The target is a DUF982 domain-containing protein from Rhizobium, possibly a single domain of it. The site of interest lies along its helices and the neighbouring strand and loops.

Target sequence: MNWHRSDNFAPLILVFHGQQKYRQIRSLRQMAEVLIAAWPSFDGEEYLTAAKICLDAHLGTCSVNEARIALIRAAAEANIPVITVVPAICDEQSSIVEGGASLVKGVHSA

Starting nanobody, numbered sequentially along the chain: QVQLVESGGGVVQTGDSLMLSCTVSGHISSSFAAGWFRQTPRKQREFVAAINSGGSLAIYGNSVKGRFTVSRDNAKNMVYLRMNSLKPEDTAVYFCAVREPGYFGGLSEESFNYWGQGTQVTVSS

Backbone model:
């Protein structure tokens, strides 16, 4: 599903701490992969919320955009920088250009 | 010092169900993710399923999605794999694996810190 499929959302780029490793997340499956296999702490309040919302969005009981927002909050809790990409740029891909890329410095954890 | 012991493997018929269990013991963080992998003689170890530490989020390999269910009981430190609608291509040695929190990896075997010895599942026609 493009932007209207149950599993896809506007891409996020997670920048993993202290390493030049980037993970682009654009679907519930990719969100689940990173939350299960590549998260620095499995017991944060925002982490646990994001895991629950990811499942709920997969089951259709909440929106995919709610899951995307929850991932941003979990990343802020874990001090993982997030870059948002706006598709108004005619660059190939993987480039971070003007027009929407931002580093989210911290949504206060609950 | 972490030990994983699988059980529940065996020989079954096509269409049968089977439940695998994995007991996790030793000195491990109470906050660990768990997964199941399988291996046949001719292929690399294949990802089957993984579940987060709280049991609220699971992910499946494409070949088993809709047929297999991973679950866990944290009070008993047990991880389960229920396999329904088994097919001959599900024949493999199944491994339980766990990982402690960490920054980078995927759903590949290098992302998991501790492994069981494996249990054989054979599905006959």
């Amino acid at each position: 599903m493009n932007w209207h499929r149950s599993d896809n959302f506007a891409p996020l780029i997670l920048v993993f701490h202290g390493q030049q490793k980037y993970r682009q997340i654009r679907s519930l499956r990719q969100m689940a992969e990173v939350l299960i296999a590549a998260w620095p702490s499995f017991d944060g309040e925002e982490y646990l919320t994001a895991a629950k919302i990811c499942l709920d969005a997969h089951l259709g009981t909440c929106s995919v955009n709610e899951a995307r927002i929850a991932l941003i909050r979990a990343a802020a809790e874990a001090n993982i920088p997030v870059i948002t990409v706006v598709p108004a740029i005619c660059d190939e891909q993987s480039s971070i250009v003007e027009g929407g890329a931002s580093l989210v410095k911290g949504v206060h954890s609950a | 010092q972490v030990q994983l012991v699988e059980s529940g493997g065996g020989v079954v018929q096509t269409g049968d169900s089977l439940m695998l269990s994995c007991t996790v013991s030793g000195h491990i963080s109470s906050s660990f993710a768990a997964g199941w992998f399988r291996q046949t003689p001719r292929k690399q170890r294949e990802f089957v399923a993984a579940i987060n530490s709280g049991g609220s989020l699971a992910i499946y390999g494409n070949s088993v999605k809709g047929r297999f269910t991973v679950s866990r009981d944290n009070a008993k430190n047990m991880v389960y794999l229920r396999m329904n609608s088994l097919k001959p291509e599900d024949t493999a040695v199944y491994f339980c694996a766990v990982r402690e929190p960490g920054y980078f990896g995927g759903l590949s075997e290098e992302s998991f810190n501790y492994w069981g010895q494996g249990t054989q599942v054979t599905v006959s026609s």

All structures and binding effects here are model predictions, so experiments might show something different. Each design is built from and compared with the reference, the best design so far.

## Design 1

Problem: What does L57H in the nanobody's CDR2 do?

Solution: Predicted affinity is far lower, and the model cannot place the binder reliably. Leu57 nestles among target Ala32, Leu35, Ile36, Ala51, Cys54 and Leu55. This helical patch is hydrophobic and probably offers a polar imidazole no suitable partners.

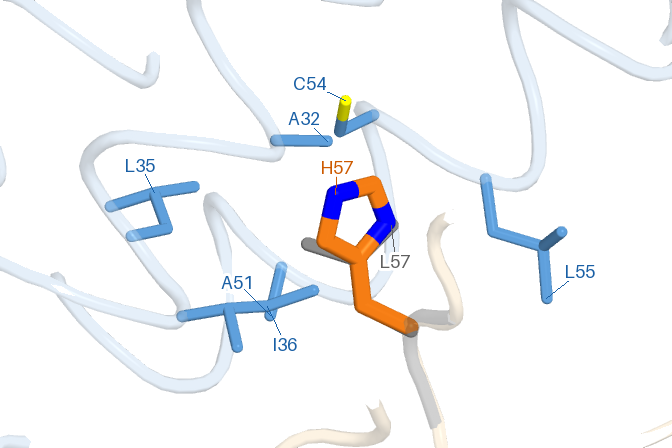
L57H overlaid on the reference pose, with the old side chain gray, the new one orange and target residues, including Leu35, Ile36 and Leu55, blue. The close-ups each come from a single predicted structure, whose polar contacts are dashed; the text counts only contacts that most of the models share.

## Design 2

Problem: How does A58S/F104L, spanning CDR2 and CDR3, fare?

Solution: It is predicted to bind worse. Position 58 stays marginal, but Phe104 lies against target Phe16 and Lys21, whereas leucine only grazes the surface. Binder Gly105 also loses its backbone hydrogen bond to target Arg23. Loosened CDR3 packing is a plausible cause, though neither edit is tested alone.

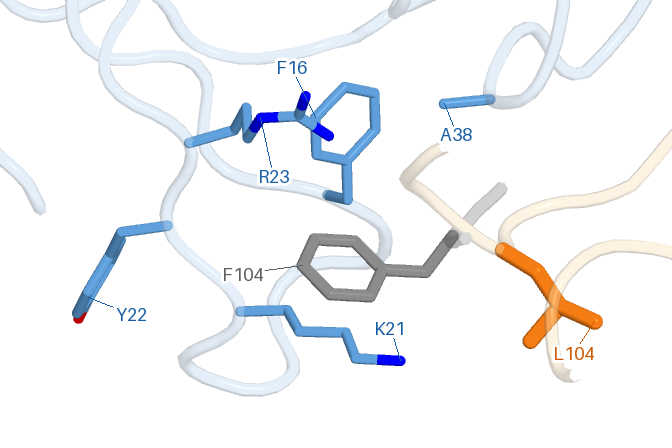
F104L near target Phe16, Lys21 and Arg23.

## Design 3

Problem: What follows from A50Q/G102N, again in CDR2 and CDR3?

Solution: The design is far less likely to bind, by the model, and its placement is uncertain. Ala50 brushes target Ile36, while Gly102 forms a backbone-to-backbone hydrogen bond with target Trp39. Either larger residue could crowd the interface, and asparagine may restrict a bend that glycine allows.

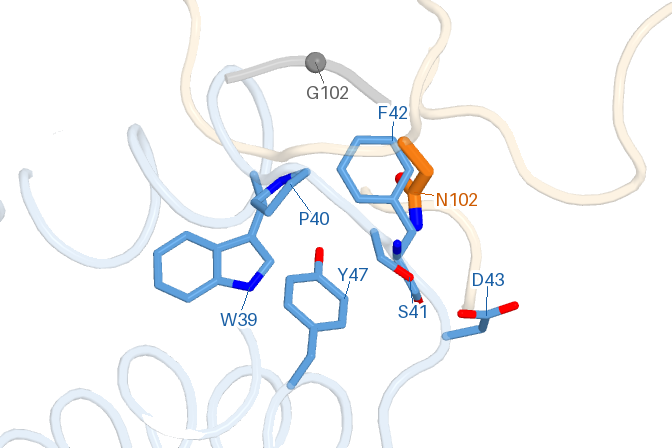
G102N overlaid on the reference pose near target Trp39, Pro40 and Phe42.

## Design 4

Problem: What happens with P101A/G105R in CDR3?

Solution: The pair is predicted to diminish binding greatly, leaving no dependable pose. Pro101 rests against target Pro40, Ser41 and Phe42, and the Gly105 backbone bonds to target Arg23. Losing proline's rigidity or bringing two arginines together could each be responsible.

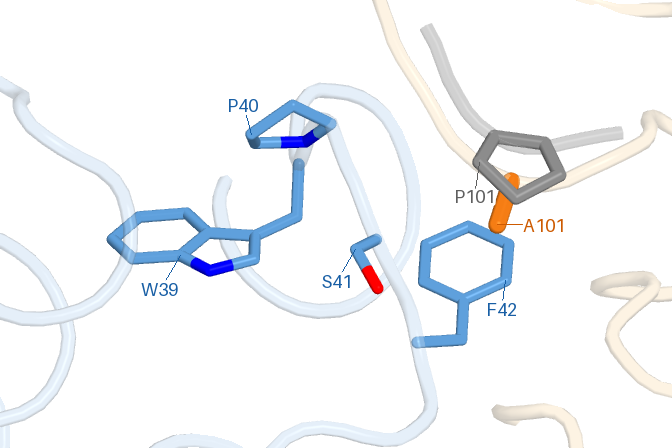
P101A overlaid on the reference pose near target Pro40, Ser41 and Phe42.

## Design 5

Problem: How does I59V in CDR2 compare?

Solution: Predicted affinity is about the same, so the reference stays. Valine keeps isoleucine's contacts with target Arg29 and Ile36 and trades Glu33 for Ala32. Both side chains are branched and nonpolar, and the extra carbon apparently matters little.

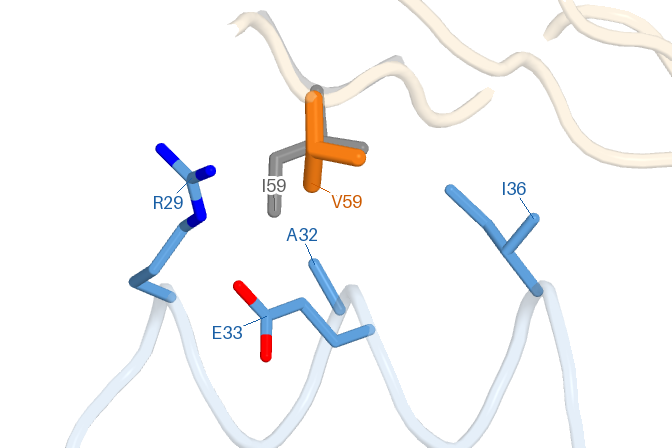
I59V beside target Arg29, Ala32, Glu33 and Ile36.

## Design 6

Problem: What is the effect of S31N/A33V in CDR1?

Solution: The nanobody is predicted to bind more weakly. Asn31 meets target Phe42 more closely than serine does, but Val33 keeps only Ile36, giving up alanine's contact with Phe42. Binder Pro101 leaves target Pro40 and Phe42. Disturbance around this target loop may outweigh a new hydrogen bond from binder Asn52 to target Tyr47.

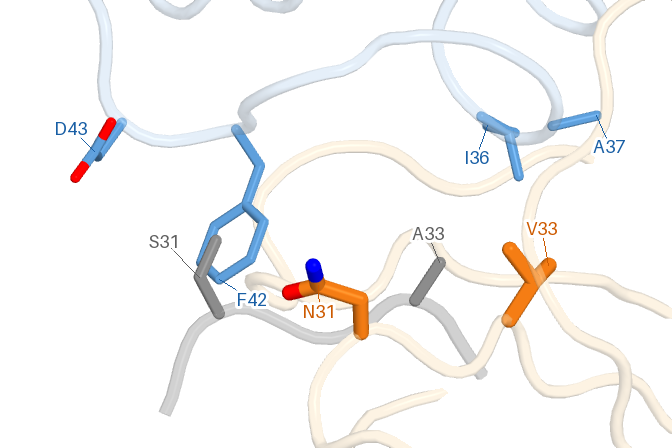
S31N/A33V near target Ile36, Phe42 and Asp43.

## Design 7

Problem: What does S31T in CDR1 do by itself?

Solution: It is predicted to bind worse. Threonine settles against target Phe42, and binder Asn52 again bonds to target Tyr47. However, binder Ala33 and Pro101 lose Phe42, and Gly102 loses its bond to target Trp39. Extra bulk here seems to displace other contacts.

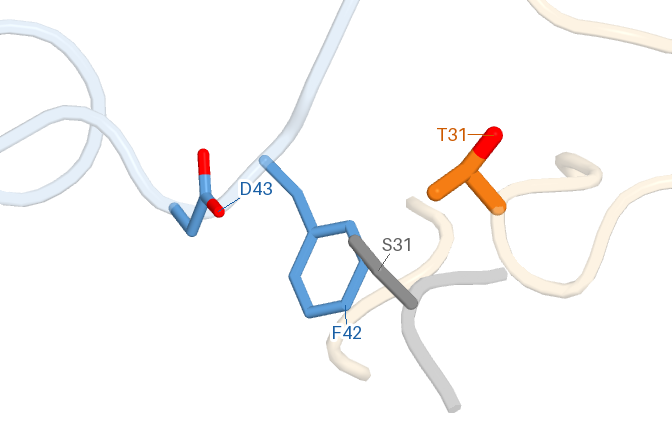
S31T beside target Phe42 and Asp43.

## Design 8

Problem: How does P101W/G106W in CDR3 turn out?

Solution: Predicted affinity is much lower, with no trustworthy docking. Pro101 fits against the target loop around Pro40, while Gly106 only skims target Arg23 and Ala37. Two bulky indoles may overfill this space or reshape CDR3.

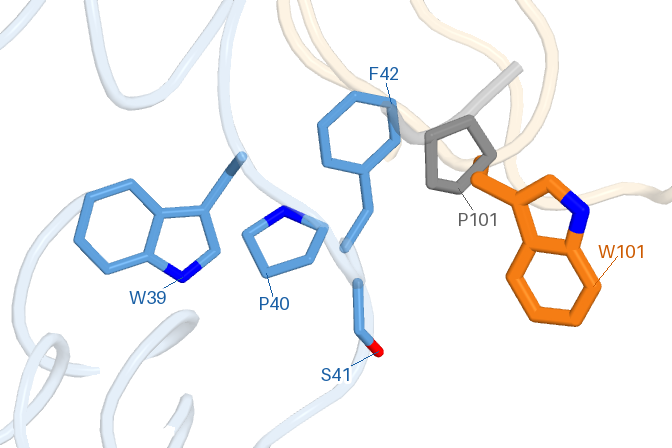
P101W overlaid on the reference pose near target Trp39, Pro40 and Phe42.

## Design 9

Problem: What comes of L57M in CDR2?

Solution: The edit is predicted to diminish binding. Methionine retains most of leucine's hydrophobic patch but misses target Leu55. The pose shifts, and although new contacts form, binder Tyr60 loses its backbone bond to target Arg29. A slender, flexible chain may fill the patch less well.

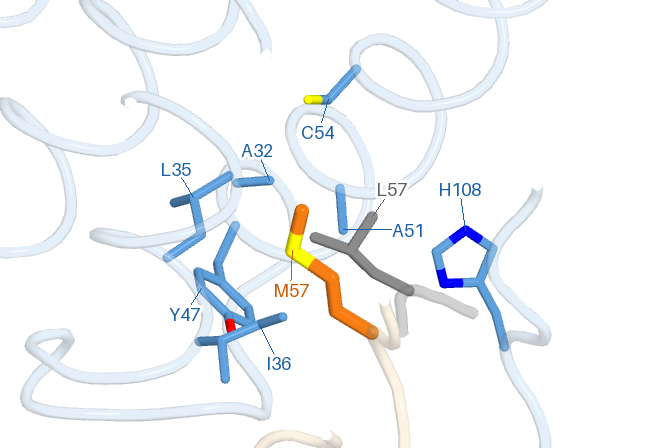
L57M among target Leu35, Ile36, Ala51 and Cys54.

## Design 10

Problem: What does the model make of I59R/P101V, in CDR2 and CDR3?

Solution: The design is much less likely to bind, by the model, which finds no convincing arrangement. Arginine would put positive charge where Ile59 meets target Arg29 and Ile36, while valine removes proline's constraint on CDR3. Either could account for the result.

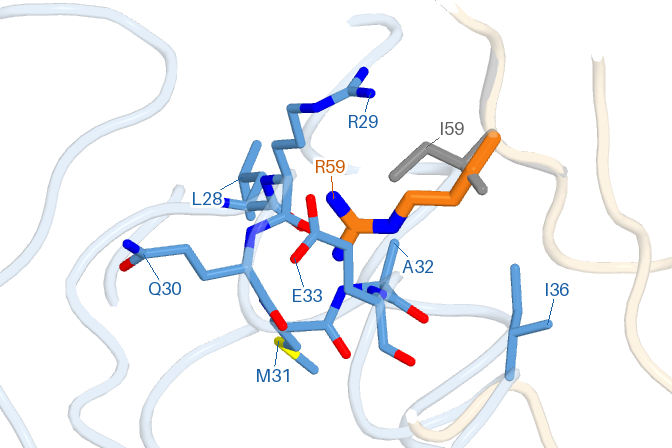
I59R overlaid on the reference pose near target Arg29, Glu33 and Ile36.

## Design 11

Problem: How does L107Y in CDR3 fare?

Solution: It is predicted to bind far more weakly, and the complex becomes uncertain. Leu107 lies against target Glu33 on a helix. Tyrosine's longer, rigid side chain may not fit there.

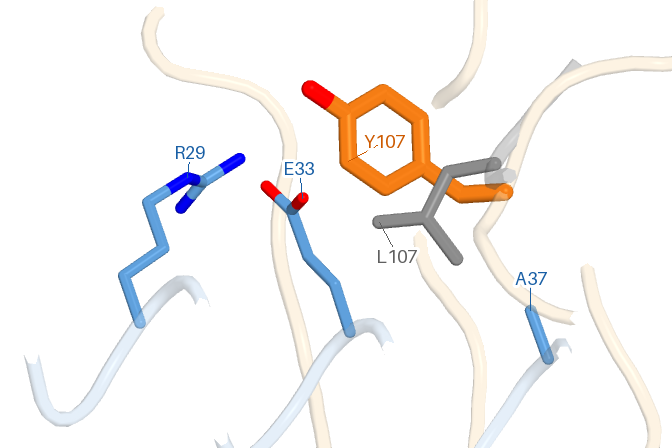
L107Y overlaid on the reference pose near target Arg29, Glu33 and Ala37.

## Design 12

Problem: What happens with N52L/I59V in CDR2?

Solution: Predicted affinity is lower. Leu52 presses on target Ile36 and Tyr47, which asparagine only brushes, but binder Ser53 loses target Phe42 and Leu57 loses Ile36. Since I59V alone is neutral, Leu52 is the likelier cause, perhaps by displacing its neighbours.

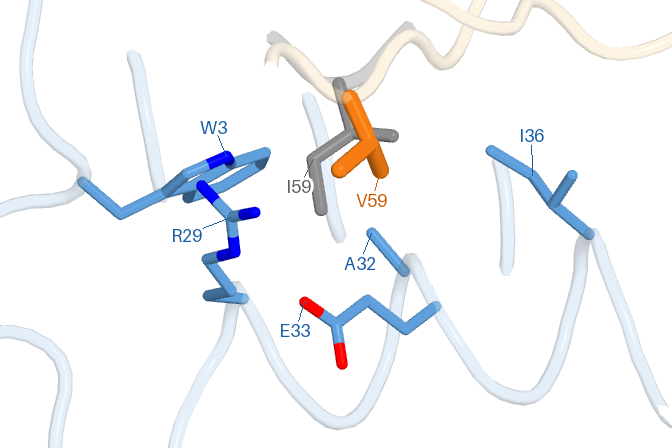
I59V near target Ala32, Glu33 and Ile36.

## Design 13

Problem: What does R99Q in CDR3 change?

Solution: Predicted affinity is essentially unchanged, and the edit is not kept. Glutamine still touches target Ala37 but lacks arginine's hydrogen bond to its backbone. That bond may be dispensable, or offset by a new contact between binder Lys65 and target Asn2.

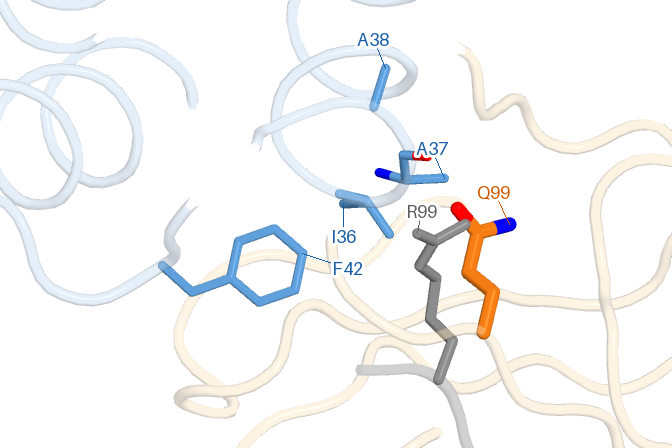
R99Q near target Ile36, Ala37 and Ala38.

## Design 14

Problem: How does L57F/Y103W, in CDR2 and CDR3, compare?

Solution: It is predicted to bind better and becomes the reference. Phe57 covers the same patch as leucine, while Trp103 exchanges tyrosine's partners, target His17 and Pro40, for Phe16, Lys21 and Tyr22. The pose shifts: binder Asn52 bonds to target Tyr47, Gly102 bonds to the target Ala37 backbone, and Leu107 reaches target Ile36, though Tyr60 releases target Arg29. Larger aromatic faces may fill both sites better, but their contributions cannot be separated.

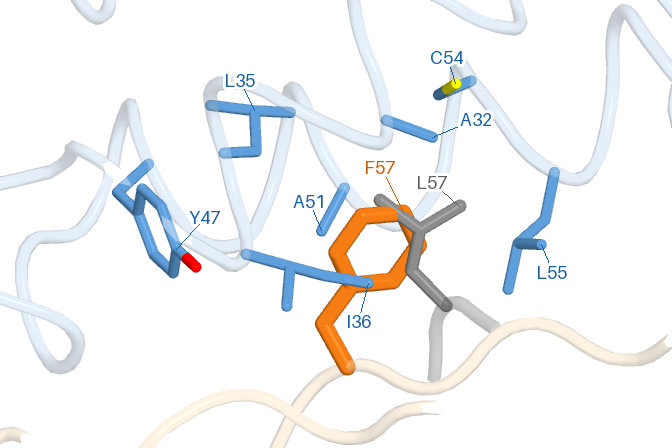
L57F among target Leu35, Ile36, Ala51 and Leu55.

## Design 15

Problem: What follows from N52S/L107S, in CDR2 and CDR3?

Solution: The pair is predicted to diminish binding sharply, with no reliable pose. In the reference, Asn52 bonds to target Tyr47, and Leu107 covers target Glu33 and Ile36. Serine may be too short for the first role and too small and polar for the second.

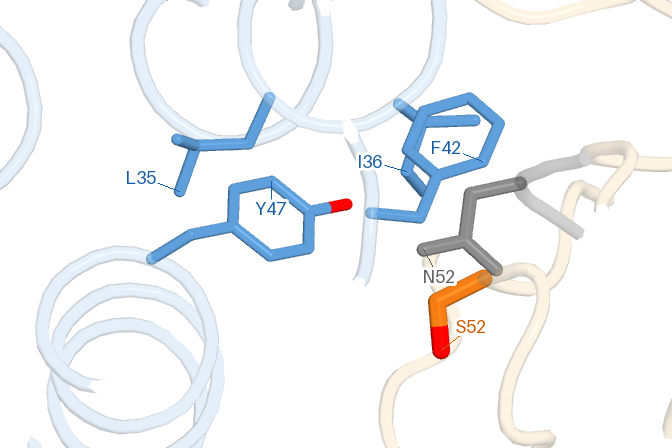
N52S overlaid on the reference pose near target Ile36, Phe42 and Tyr47.

## Design 16

Problem: What is the effect of A33Y in CDR1?

Solution: The edit is predicted to boost binding and joins the reference. Tyrosine extends alanine's contact with target Ile36 to Ala37, and the binder's Leu107 backbone gains a hydrogen bond to target Glu33. Fuller coverage of this helix apparently outweighs binder Arg99 leaving Ala37 and Trp103 leaving target Tyr22.

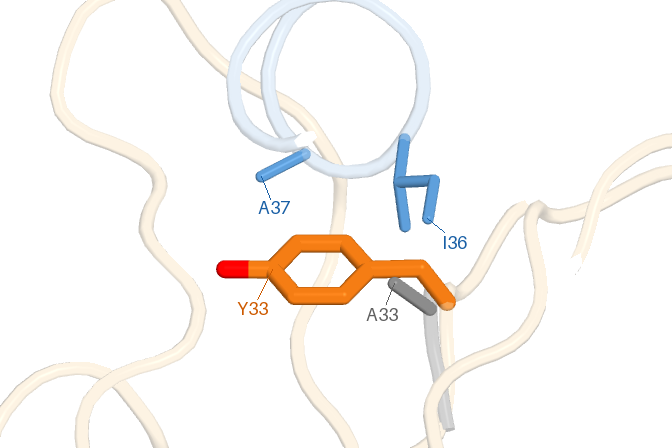
A33Y against target Ile36 and Ala37.

## Design 17

Problem: How does S31H/G105K, in CDR1 and CDR3, turn out?

Solution: It is predicted to bind more weakly. His31 reaches target Phe42, where serine has no steady contact. Lys105 keeps glycine's backbone bond to target Arg23 and adds contact with Ala37. However, hydrogen bonds from binder Lys65 to target His58 and from Trp103 to Arg23 disappear. The earlier position 31 results make histidine the suspect.

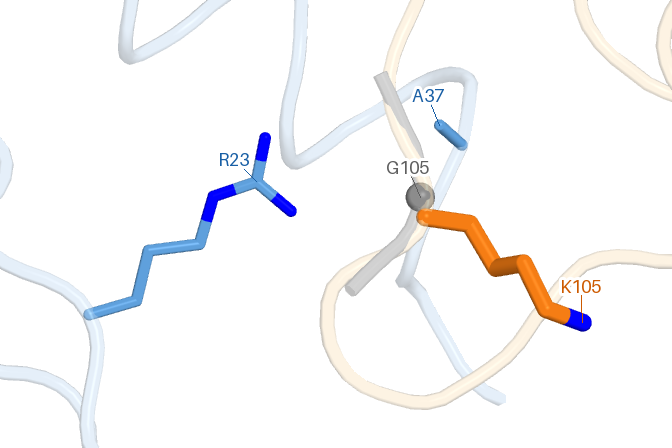
G105K beside target Arg23 and Ala37.

## Design 18

Problem: What does Y33S/F57V, in CDR1 and CDR2, do?

Solution: The design is far less likely to bind, by the model, and cannot be positioned with confidence. Tyr33 and Phe57 both contact target Ile36, with Phe57 also spanning the hydrophobic patch. Shrinking both probably leaves this surface poorly covered.

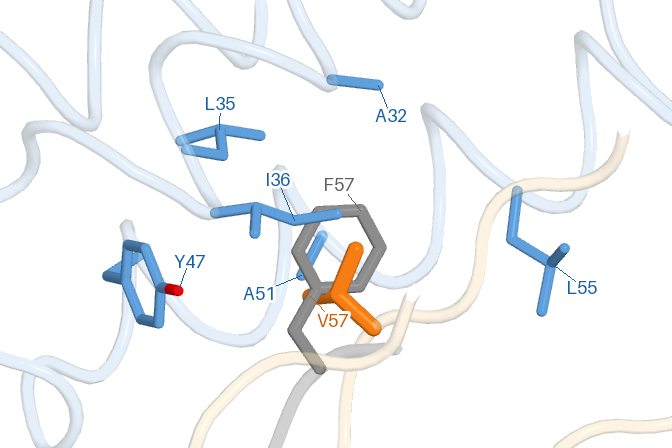
F57V overlaid on the reference pose among target Leu35, Ile36 and Leu55.

## Design 19

Problem: What comes of F104D/G105K in CDR3?

Solution: Predicted affinity is higher, and both edits are kept. Lys105 again preserves the backbone bond to target Arg23 and adds contact with Ala37. Asp104, like phenylalanine in the reference, only grazes Arg23. Its negative charge may complement that arginine or balance Lys105, but the contacts do not settle which edit helps.

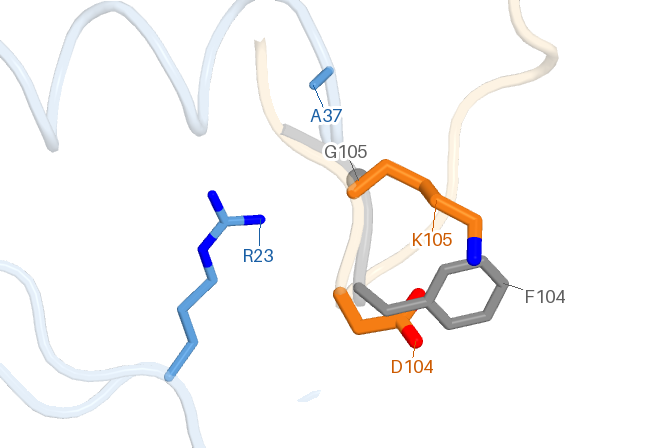
F104D/G105K near target Arg23 and Ala37.

## What the target wants

Design 19 is the best overall. It carries A33Y/L57F/Y103W/F104D/G105K and is predicted to bind far more tightly than the starting nanobody, with a confidently modelled interface.

Final sequence: QVQLVESGGGVVQTGDSLMLSCTVSGHISSSFYAGWFRQTPRKQREFVAAINSGGSFAIYGNSVKGRFTVSRDNAKNMVYLRMNSLKPEDTAVYFCAVREPGWDKGLSEESFNYWGQGTQVTVSS

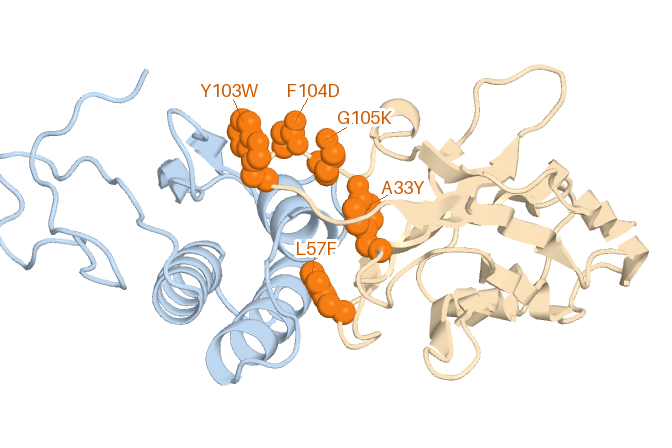
The final complex, with the target pale blue, the binder pale orange and side chains that differ from the start as orange spheres.

The predictions favor nonpolar coverage of the target helices around Ile36. On the binder, that means phenylalanine or leucine at 57, tyrosine at 33, isoleucine or valine at 59 and leucine at 107. Asn52 supplies a hydrogen bond to target Tyr47. In CDR3, they favor Trp103 against target Phe16 and Lys21, the Asp104 and Lys105 pair, and a loop shape that allows backbone bonds to target Arg23, Glu33 and Ala37.

They disfavor histidine or methionine at 57, tyrosine at 107 and residues larger than serine at 31. Keeping Pro101 and Gly102 also looks prudent, although the evidence for both comes only from paired edits.